Scientist: The target is the lysozyme inhibitor LprI N-terminal domain-containing protein from Methyloceanibacter methanicus: MLIVAWLLSLSVLSANADPEDGPDRLEAANKVIKKKSEELRTRCLENPDIYLPSDAPDYLQGELYERFCWCYGVNSARMGMAELIRKGADGVKSVRTADRYAHAKCYQQAVELGKQQ

The starting antibody Fv, numbered sequentially along each chain, is: VH: DVQLQESGPSLVKPSQTLSLTCSVTGDSVSSKSWSWIRKFPGNRLEYMGYVYASGYVLYNPSLKSRISITRDTSKNQYYLDLNSVTTEDTATYYCANGNLDYWGQGTLVTVSA VL: DIVLTQSPATLSVTPGNSVSLSCRASQSVRSRLHWYQQKSHESPRLLIKFASKLASGIPSRFSGSGSGTDFTLSINSVETEDFGMYFCQQVLTGIWTFGGGTKLEIK

Colleague: Every structure and every effect on binding here is a computed judgement of a modelled interface, not a measurement.

Scientist: Heavy A53, in CDR-H2, only grazes target E63 and E66. Would A53V tighten or loosen the grip on the target?

Colleague: Tighten it, by prediction. Valine rests against target E63 and makes a backbone hydrogen bond to E66, while heavy Y52 gains a hydrogen bond to the backbone of target L45. The larger side chain probably fills space beside the helix that alanine leaves empty. This variant becomes the template.

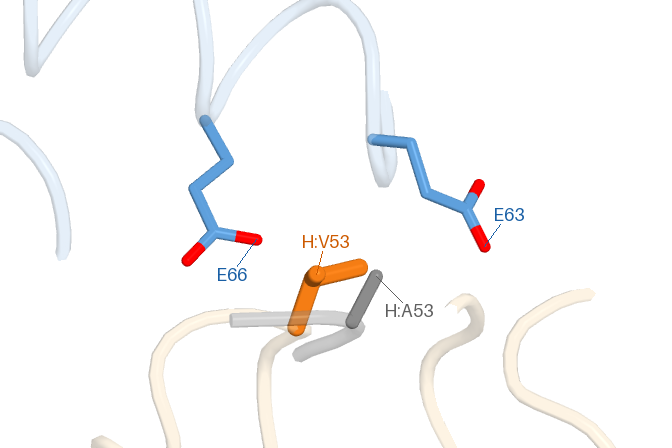
Heavy A53V beside target E63 and E66, with the old side chain gray, the new one orange and target residues blue. In every panel, a dashed line is a polar contact in that particular model; a bond that most other predictions lack is treated as absent in the text.

Scientist: Heavy Y56 lies against target T42, L45 and E46 and hydrogen-bonds to E46. Light F50 contacts target D58 and Q61, and light L92 contacts target D49. Categorise heavy Y56H with light F50N and L92M: affinity-enhancing, affinity-reducing, or affinity-neutral.

Colleague: Affinity-reducing, as computed, so the template stays. Histidine keeps the tyrosine's contacts, and asparagine still meets target D58 and hydrogen-bonds to Q61, but methionine only brushes target P48 and D49. Light R30 and T93 lose their hydrogen bonds to target D49, and light K53 its salt bridge to target D58, although light R30 picks up target S54. The light-chain losses may explain the drop, but no single swap can be blamed.

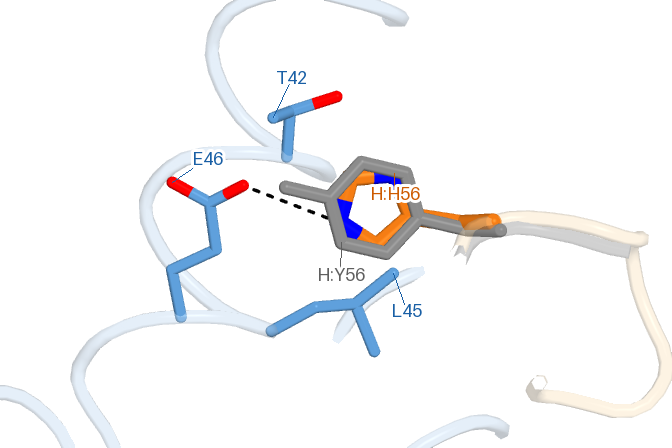
Heavy Y56H with target T42, L45 and E46.

Scientist: Heavy Y52, in CDR-H2, sits against target L45 and E66 and hydrogen-bonds to the L45 backbone. Is binding preserved in the Y52L variant?

Colleague: No, it's predicted to be sharply reduced, and the antibody can no longer be placed reliably on the target. Leucine is hydrophobic too, but lacks the flat ring and hydroxyl that seem to let tyrosine span two helical stretches.

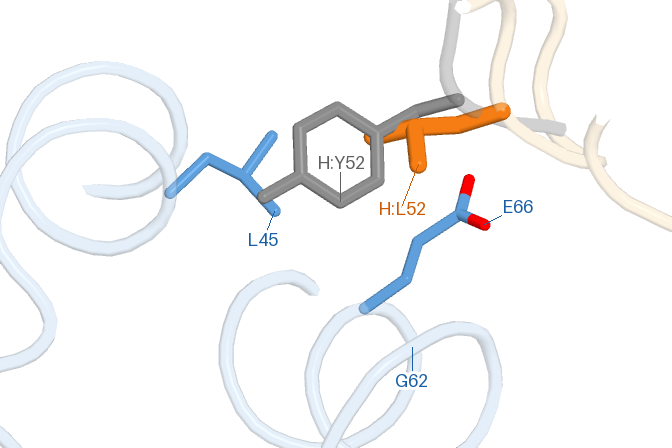
Heavy Y52L with target L45, G62 and E66.

Scientist: Heavy N99, in CDR-H3, hardly reaches target Q61. After N99D, does binding go down?

Colleague: No, predicted binding stays about level, and the template keeps asparagine. Aspartate puts a negative charge near target E63, and heavy Y52 loses its bond to the target L45 backbone. Neither change appears to cost much.

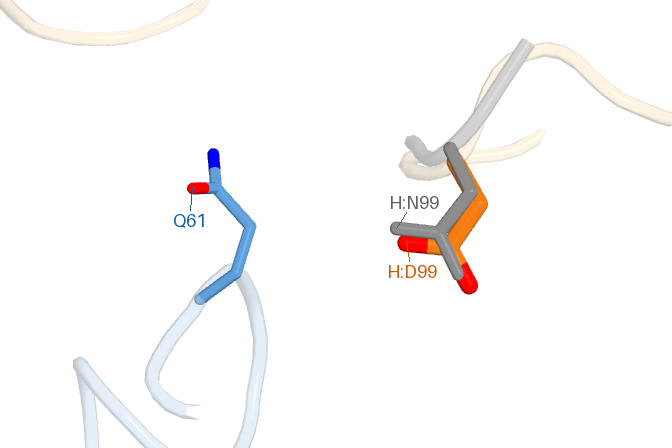
Heavy N99D near target Q61.

Scientist: Heavy S54, in CDR-H2, hydrogen-bonds to target E66 through both backbone and side chain, and touches target W70. Would S54R tighten or loosen the grip?

Colleague: Tighten it, in the model. Arginine keeps the backbone bond and lies along target E66 and W70. Its long, positive side chain plausibly suits an acid next to an aromatic ring, enough to outweigh losing the serine's side-chain bond and the bond from heavy Y52 to target L45. Heavy R54 joins the template.

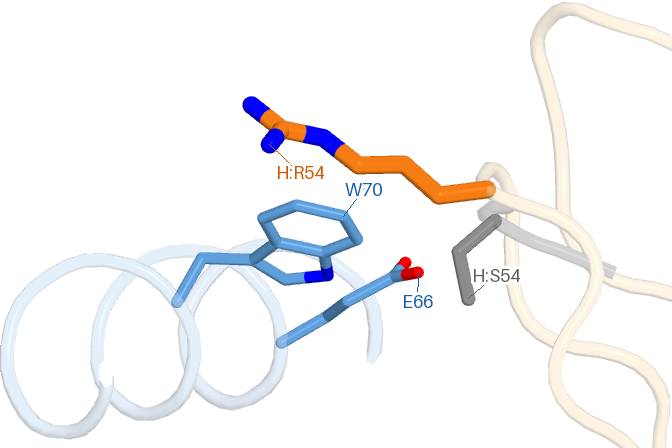
Heavy S54R with target E66 and W70.

Scientist: Back to heavy Y56, which covers target T42, L45 and E46 and hydrogen-bonds to E46. Is Y56W affinity-enhancing, affinity-reducing, or affinity-neutral?

Colleague: Strongly affinity-reducing, by prediction, with no dependable model of the complex. Tryptophan's double ring may be too bulky for this helix face, where both tyrosine and the smaller histidine can pack and form a hydrogen bond.

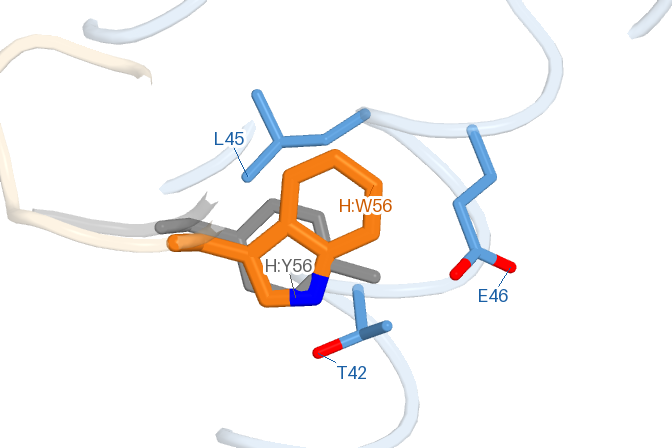
Heavy Y56W with target T42, L45 and E46.

Scientist: Heavy Y50, in CDR-H2, makes only glancing contact with target G62. Is binding preserved with Y50L?

Colleague: No, it's expected to be reduced. Leucine has no stable contact with the target, and light T93 loses its contact with target P48. So faint an original contact hardly explains the drop; perhaps the ring supports neighbouring loops.

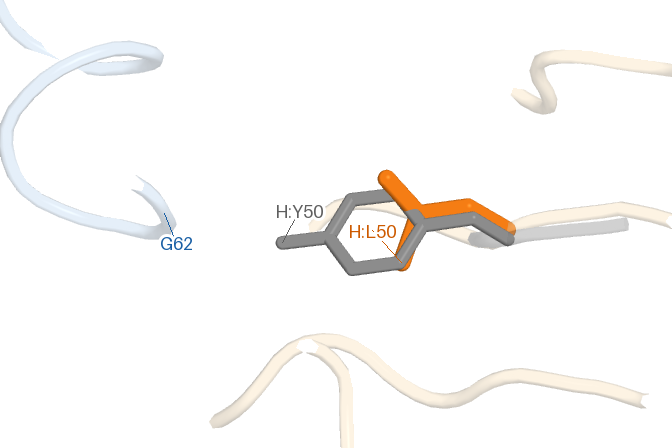
Heavy Y50L near target G62.

Scientist: Heavy R54 engages target E66 and W70, heavy Y56 covers target T42, L45 and E46, and light F50 meets target D58 and Q61. After heavy R54A and Y56Q with light F50L, does binding go down?

Colleague: Yes, predicted binding falls steeply, and no trustworthy bound arrangement emerges. Removing two aromatic rings and a long arginine probably strips packing surface from both chains, though the separate costs can't be told apart.

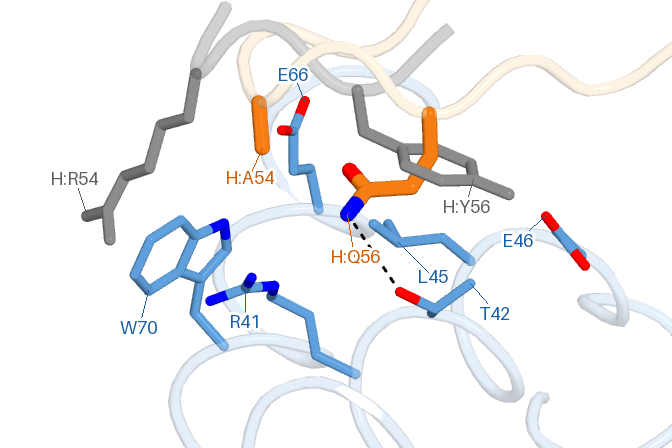
Heavy Y56Q and R54A with target R41, T42, L45, E46, E66 and W70.

Scientist: Light R30, in CDR-L1, hydrogen-bonds to the backbone of target D49, L52 and P53. Would R30Q tighten or loosen the grip?

Colleague: Loosen it greatly, according to the model, which no longer settles on a convincing complex. Arginine can donate hydrogen bonds to several backbone carbonyls where the target's helix gives way to a loop. Glutamine, shorter and neutral, probably can't gather them in the same way.

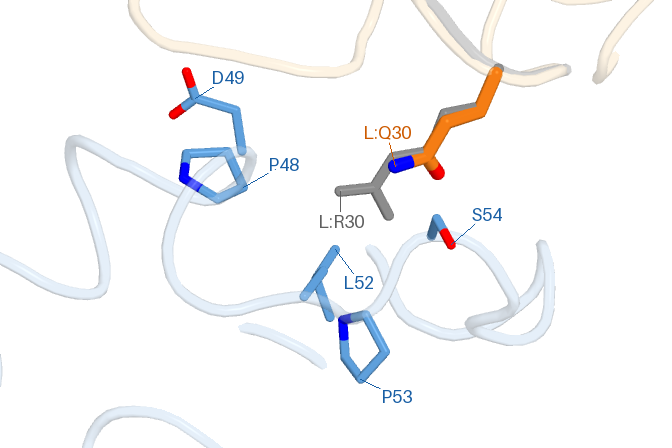
Light R30Q with target P48, D49, L52, P53 and S54.

Scientist: Heavy S33, in CDR-H1, makes a backbone hydrogen bond to target E63. How would you categorise S33E: enhancing, reducing, or neutral for affinity?

Colleague: Affinity-enhancing, as computed, so it enters the template. Glutamate fits against target G62 and E63 and hydrogen-bonds to the E63 backbone, and heavy Y52 gains contact with target G62. The swap does bring two acids close together, but the added packing apparently outweighs their repulsion.

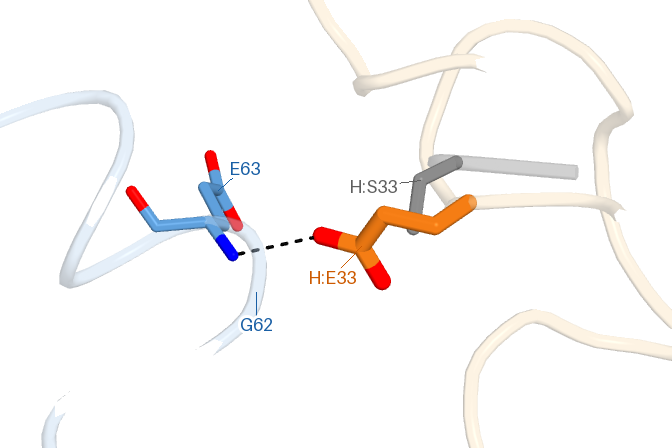
Heavy S33E with target G62 and E63.

Scientist: Light T93, in CDR-L3, touches target P48 and D49 and hydrogen-bonds to D49. Is binding preserved in the T93V variant?

Colleague: Yes, essentially preserved in the prediction, and the template keeps threonine. Valine retains only the packing against target D49, while heavy Y52 regains its bond to the target L45 backbone. Valine has nearly threonine's shape, which suggests the hydroxyl is dispensable here.

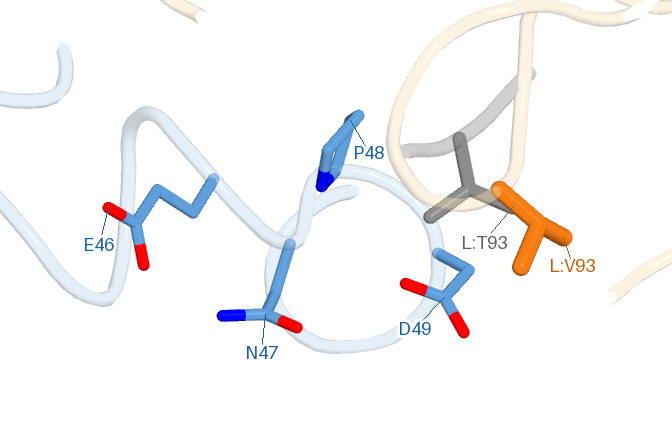
Light T93V with target E46, N47, P48 and D49.

Scientist: Heavy D101 in CDR-H3 and light V91 in CDR-L3 have no lasting target contact, and light G94 just skims target E46 and P48. After heavy D101E with light V91N and G94T, does binding go down?

Colleague: No, it's predicted to go up instead, and all three swaps pass into the template. Light N91 hydrogen-bonds to target Q61, and light T94 bonds to the backbone of target E46 and leans on P48. Heavy E101 still makes no consistent contact, while heavy Y52 trades its contact with target G62 for the L45 backbone bond. The new polar contacts from CDR-L3 are a plausible cause, but no variant isolates any of these swaps.

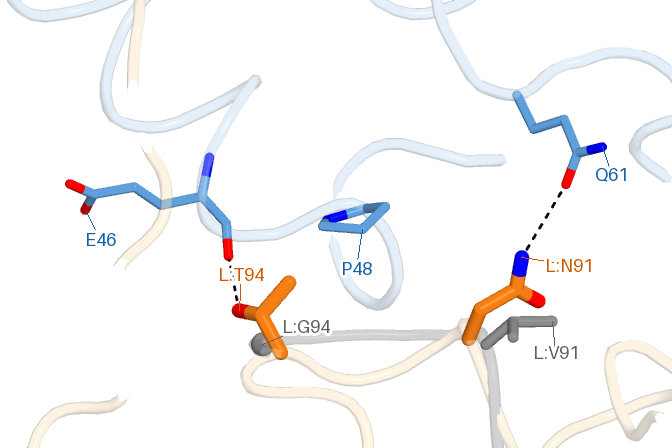
Light G94T and V91N with target E46, P48 and Q61.

Scientist: So heavy Y52 again bonds to the target L45 backbone while resting on L45 and E66. Would Y52N tighten or loosen the grip?

Colleague: Loosen it a great deal, by prediction, leaving the antibody's placement uncertain. Asparagine can hydrogen-bond but is far shorter. Taken with the leucine result, this suggests that neither polarity nor hydrophobicity alone replaces tyrosine's reach and broad face.

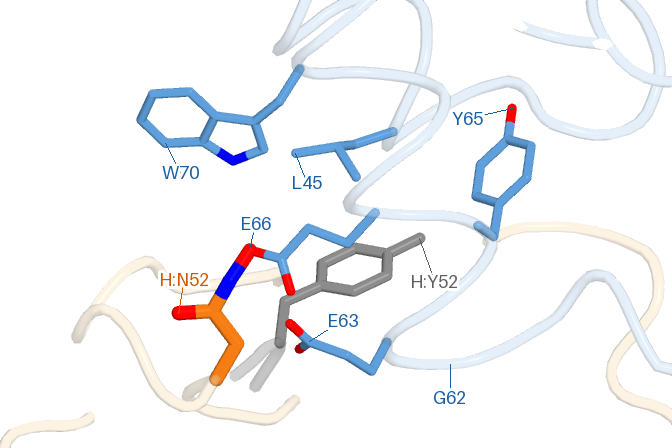
Heavy Y52N with target L45, G62, E63, Y65, E66 and W70.

Scientist: Light L92, in CDR-L3, presses against target D49. Categorise L92P: affinity-enhancing, affinity-reducing, or affinity-neutral.

Colleague: Severely affinity-reducing in the model. Proline touches target P48 instead, light R32 loses its hydrogen bonds to the backbone of target P57 and L60, and light F50 loses target Q61. Proline's rigid backbone may reshape CDR-L3 and shift how the light chain meets the target loop.

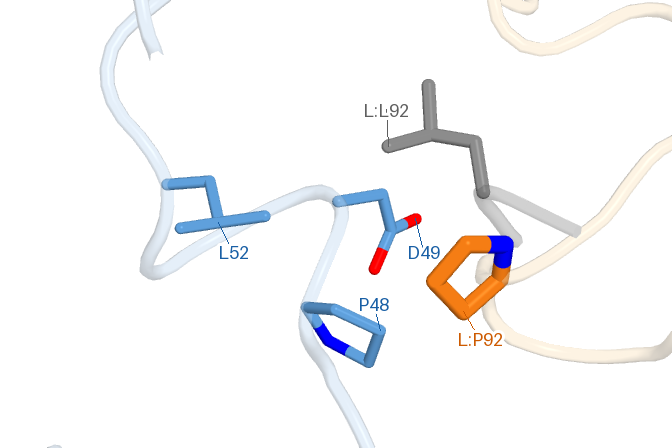
Light L92P with target P48, D49 and L52.

Scientist: Heavy V53 rests on target E63 and makes a backbone hydrogen bond to target E66. Is binding preserved with V53I?

Colleague: Yes, it's computed to be essentially preserved, and valine stays. Isoleucine makes the same contacts, while heavy E33 stops packing against target E63 and comes near the like charge of target E66. Valine seems already to supply the useful bulk.

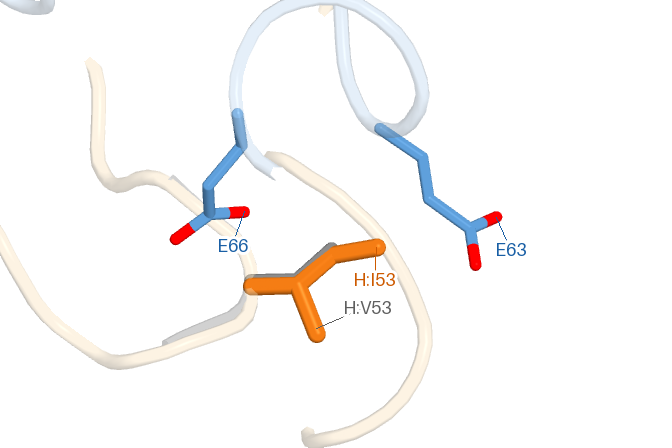
Heavy V53I with target E63 and E66.

Scientist: Heavy Y52 holds target L45 and E66, heavy G55 scarcely meets target E66, and light F50 lies on target D58 and Q61. After heavy Y52F and G55P with light F50V, does binding go down?

Colleague: Yes, it's expected to drop a long way, and there is no reliable complex to inspect. The missing hydroxyl, a proline straining the CDR-H2 turn and the lost light-chain ring could each contribute, so this doesn't show that the hydroxyl itself is essential.

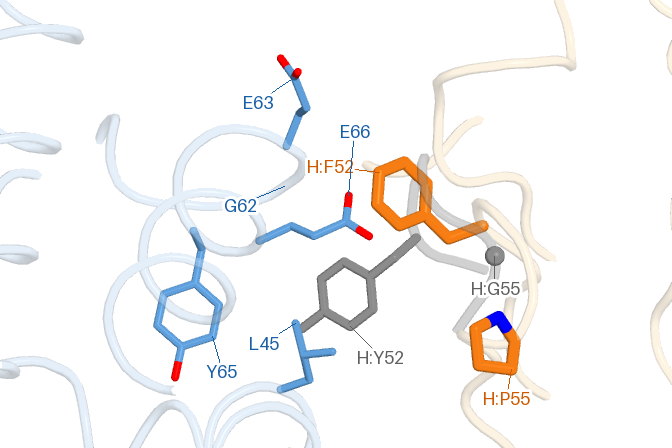
Heavy Y52F and G55P, laid onto the earlier design's pose, with target L45, G62, E63, Y65 and E66.

Scientist: Light R30 still hydrogen-bonds to the backbone of target D49, L52 and P53. Would R30Y tighten or loosen the grip?

Colleague: Loosen it markedly, by prediction, with no credible docked position. Tyrosine is large but, like glutamine, lacks arginine's charge and spread of hydrogen-bond donors, which are probably what this stretch of backbone needs.

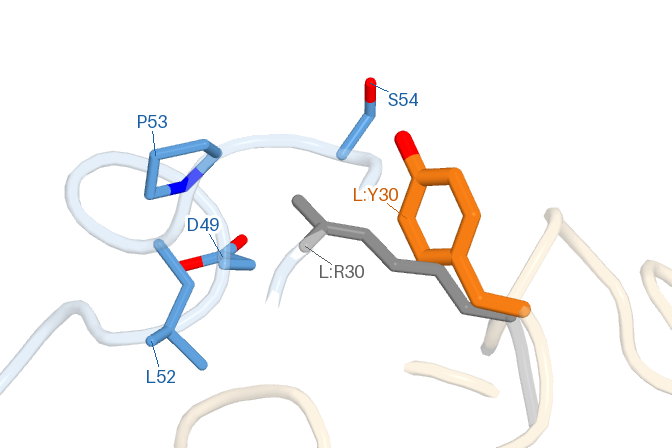
Light R30Y, laid onto the earlier design's pose, with target D49, L52, P53 and S54.

Scientist: Which design comes out best overall?

Colleague: The template carrying heavy S33E, A53V, S54R and D101E with light V91N and G94T. Its interface is confidently modelled, and its predicted binding is far better than the starting antibody's: VH: DVQLQESGPSLVKPSQTLSLTCSVTGDSVSSKEWSWIRKFPGNRLEYMGYVYVRGYVLYNPSLKSRISITRDTSKNQYYLDLNSVTTEDTATYYCANGNLEYWGQGTLVTVSA VL: DIVLTQSPATLSVTPGNSVSLSCRASQSVRSRLHWYQQKSHESPRLLIKFASKLASGIPSRFSGSGSGTDFTLSINSVETEDFGMYFCQQNLTTIWTFGGGTKLEIK

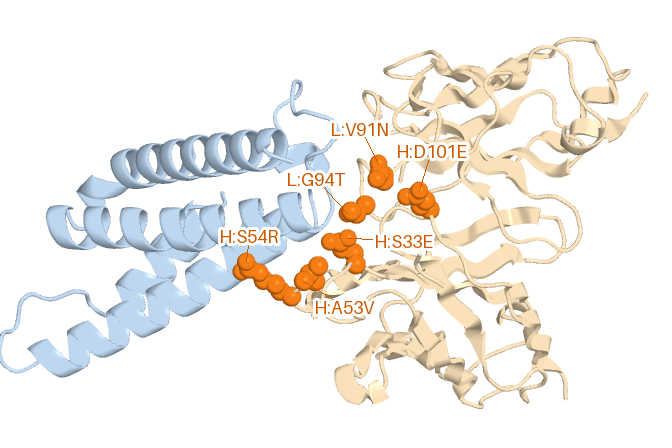
The whole final complex, with the target pale blue, the binder pale orange and side chains that differ from the start as orange spheres.

Scientist: What does this target want from a binder?

Colleague: On the target's helices, the predictions favor tyrosines at heavy 52 and 56, covering target T42, L45, E46 and E66. Around them they favor valine or isoleucine at heavy 53, arginine at heavy 54 against target E66 and W70, and glutamate at heavy 33 against target G62 and E63. The site is acidic, yet that glutamate shows charge alone to be a poor guide.

On the light chain, they favor arginine at 30 bonding to the target's backbone, and leucine at 92 against target D49. Light R32, F50 and K53 hold the target loop from P57 to Q61, though none is varied alone. Small polar side chains at light 91 and 94 are favored as a set with heavy E101, while light 93 accepts threonine or valine.

The predictions argue against replacing heavy Y52 or light R30, against tryptophan at heavy 56 or proline at light 92, and against trimming several interface rings at once. Even heavy Y50, which hardly meets the target, fares better as tyrosine than as leucine.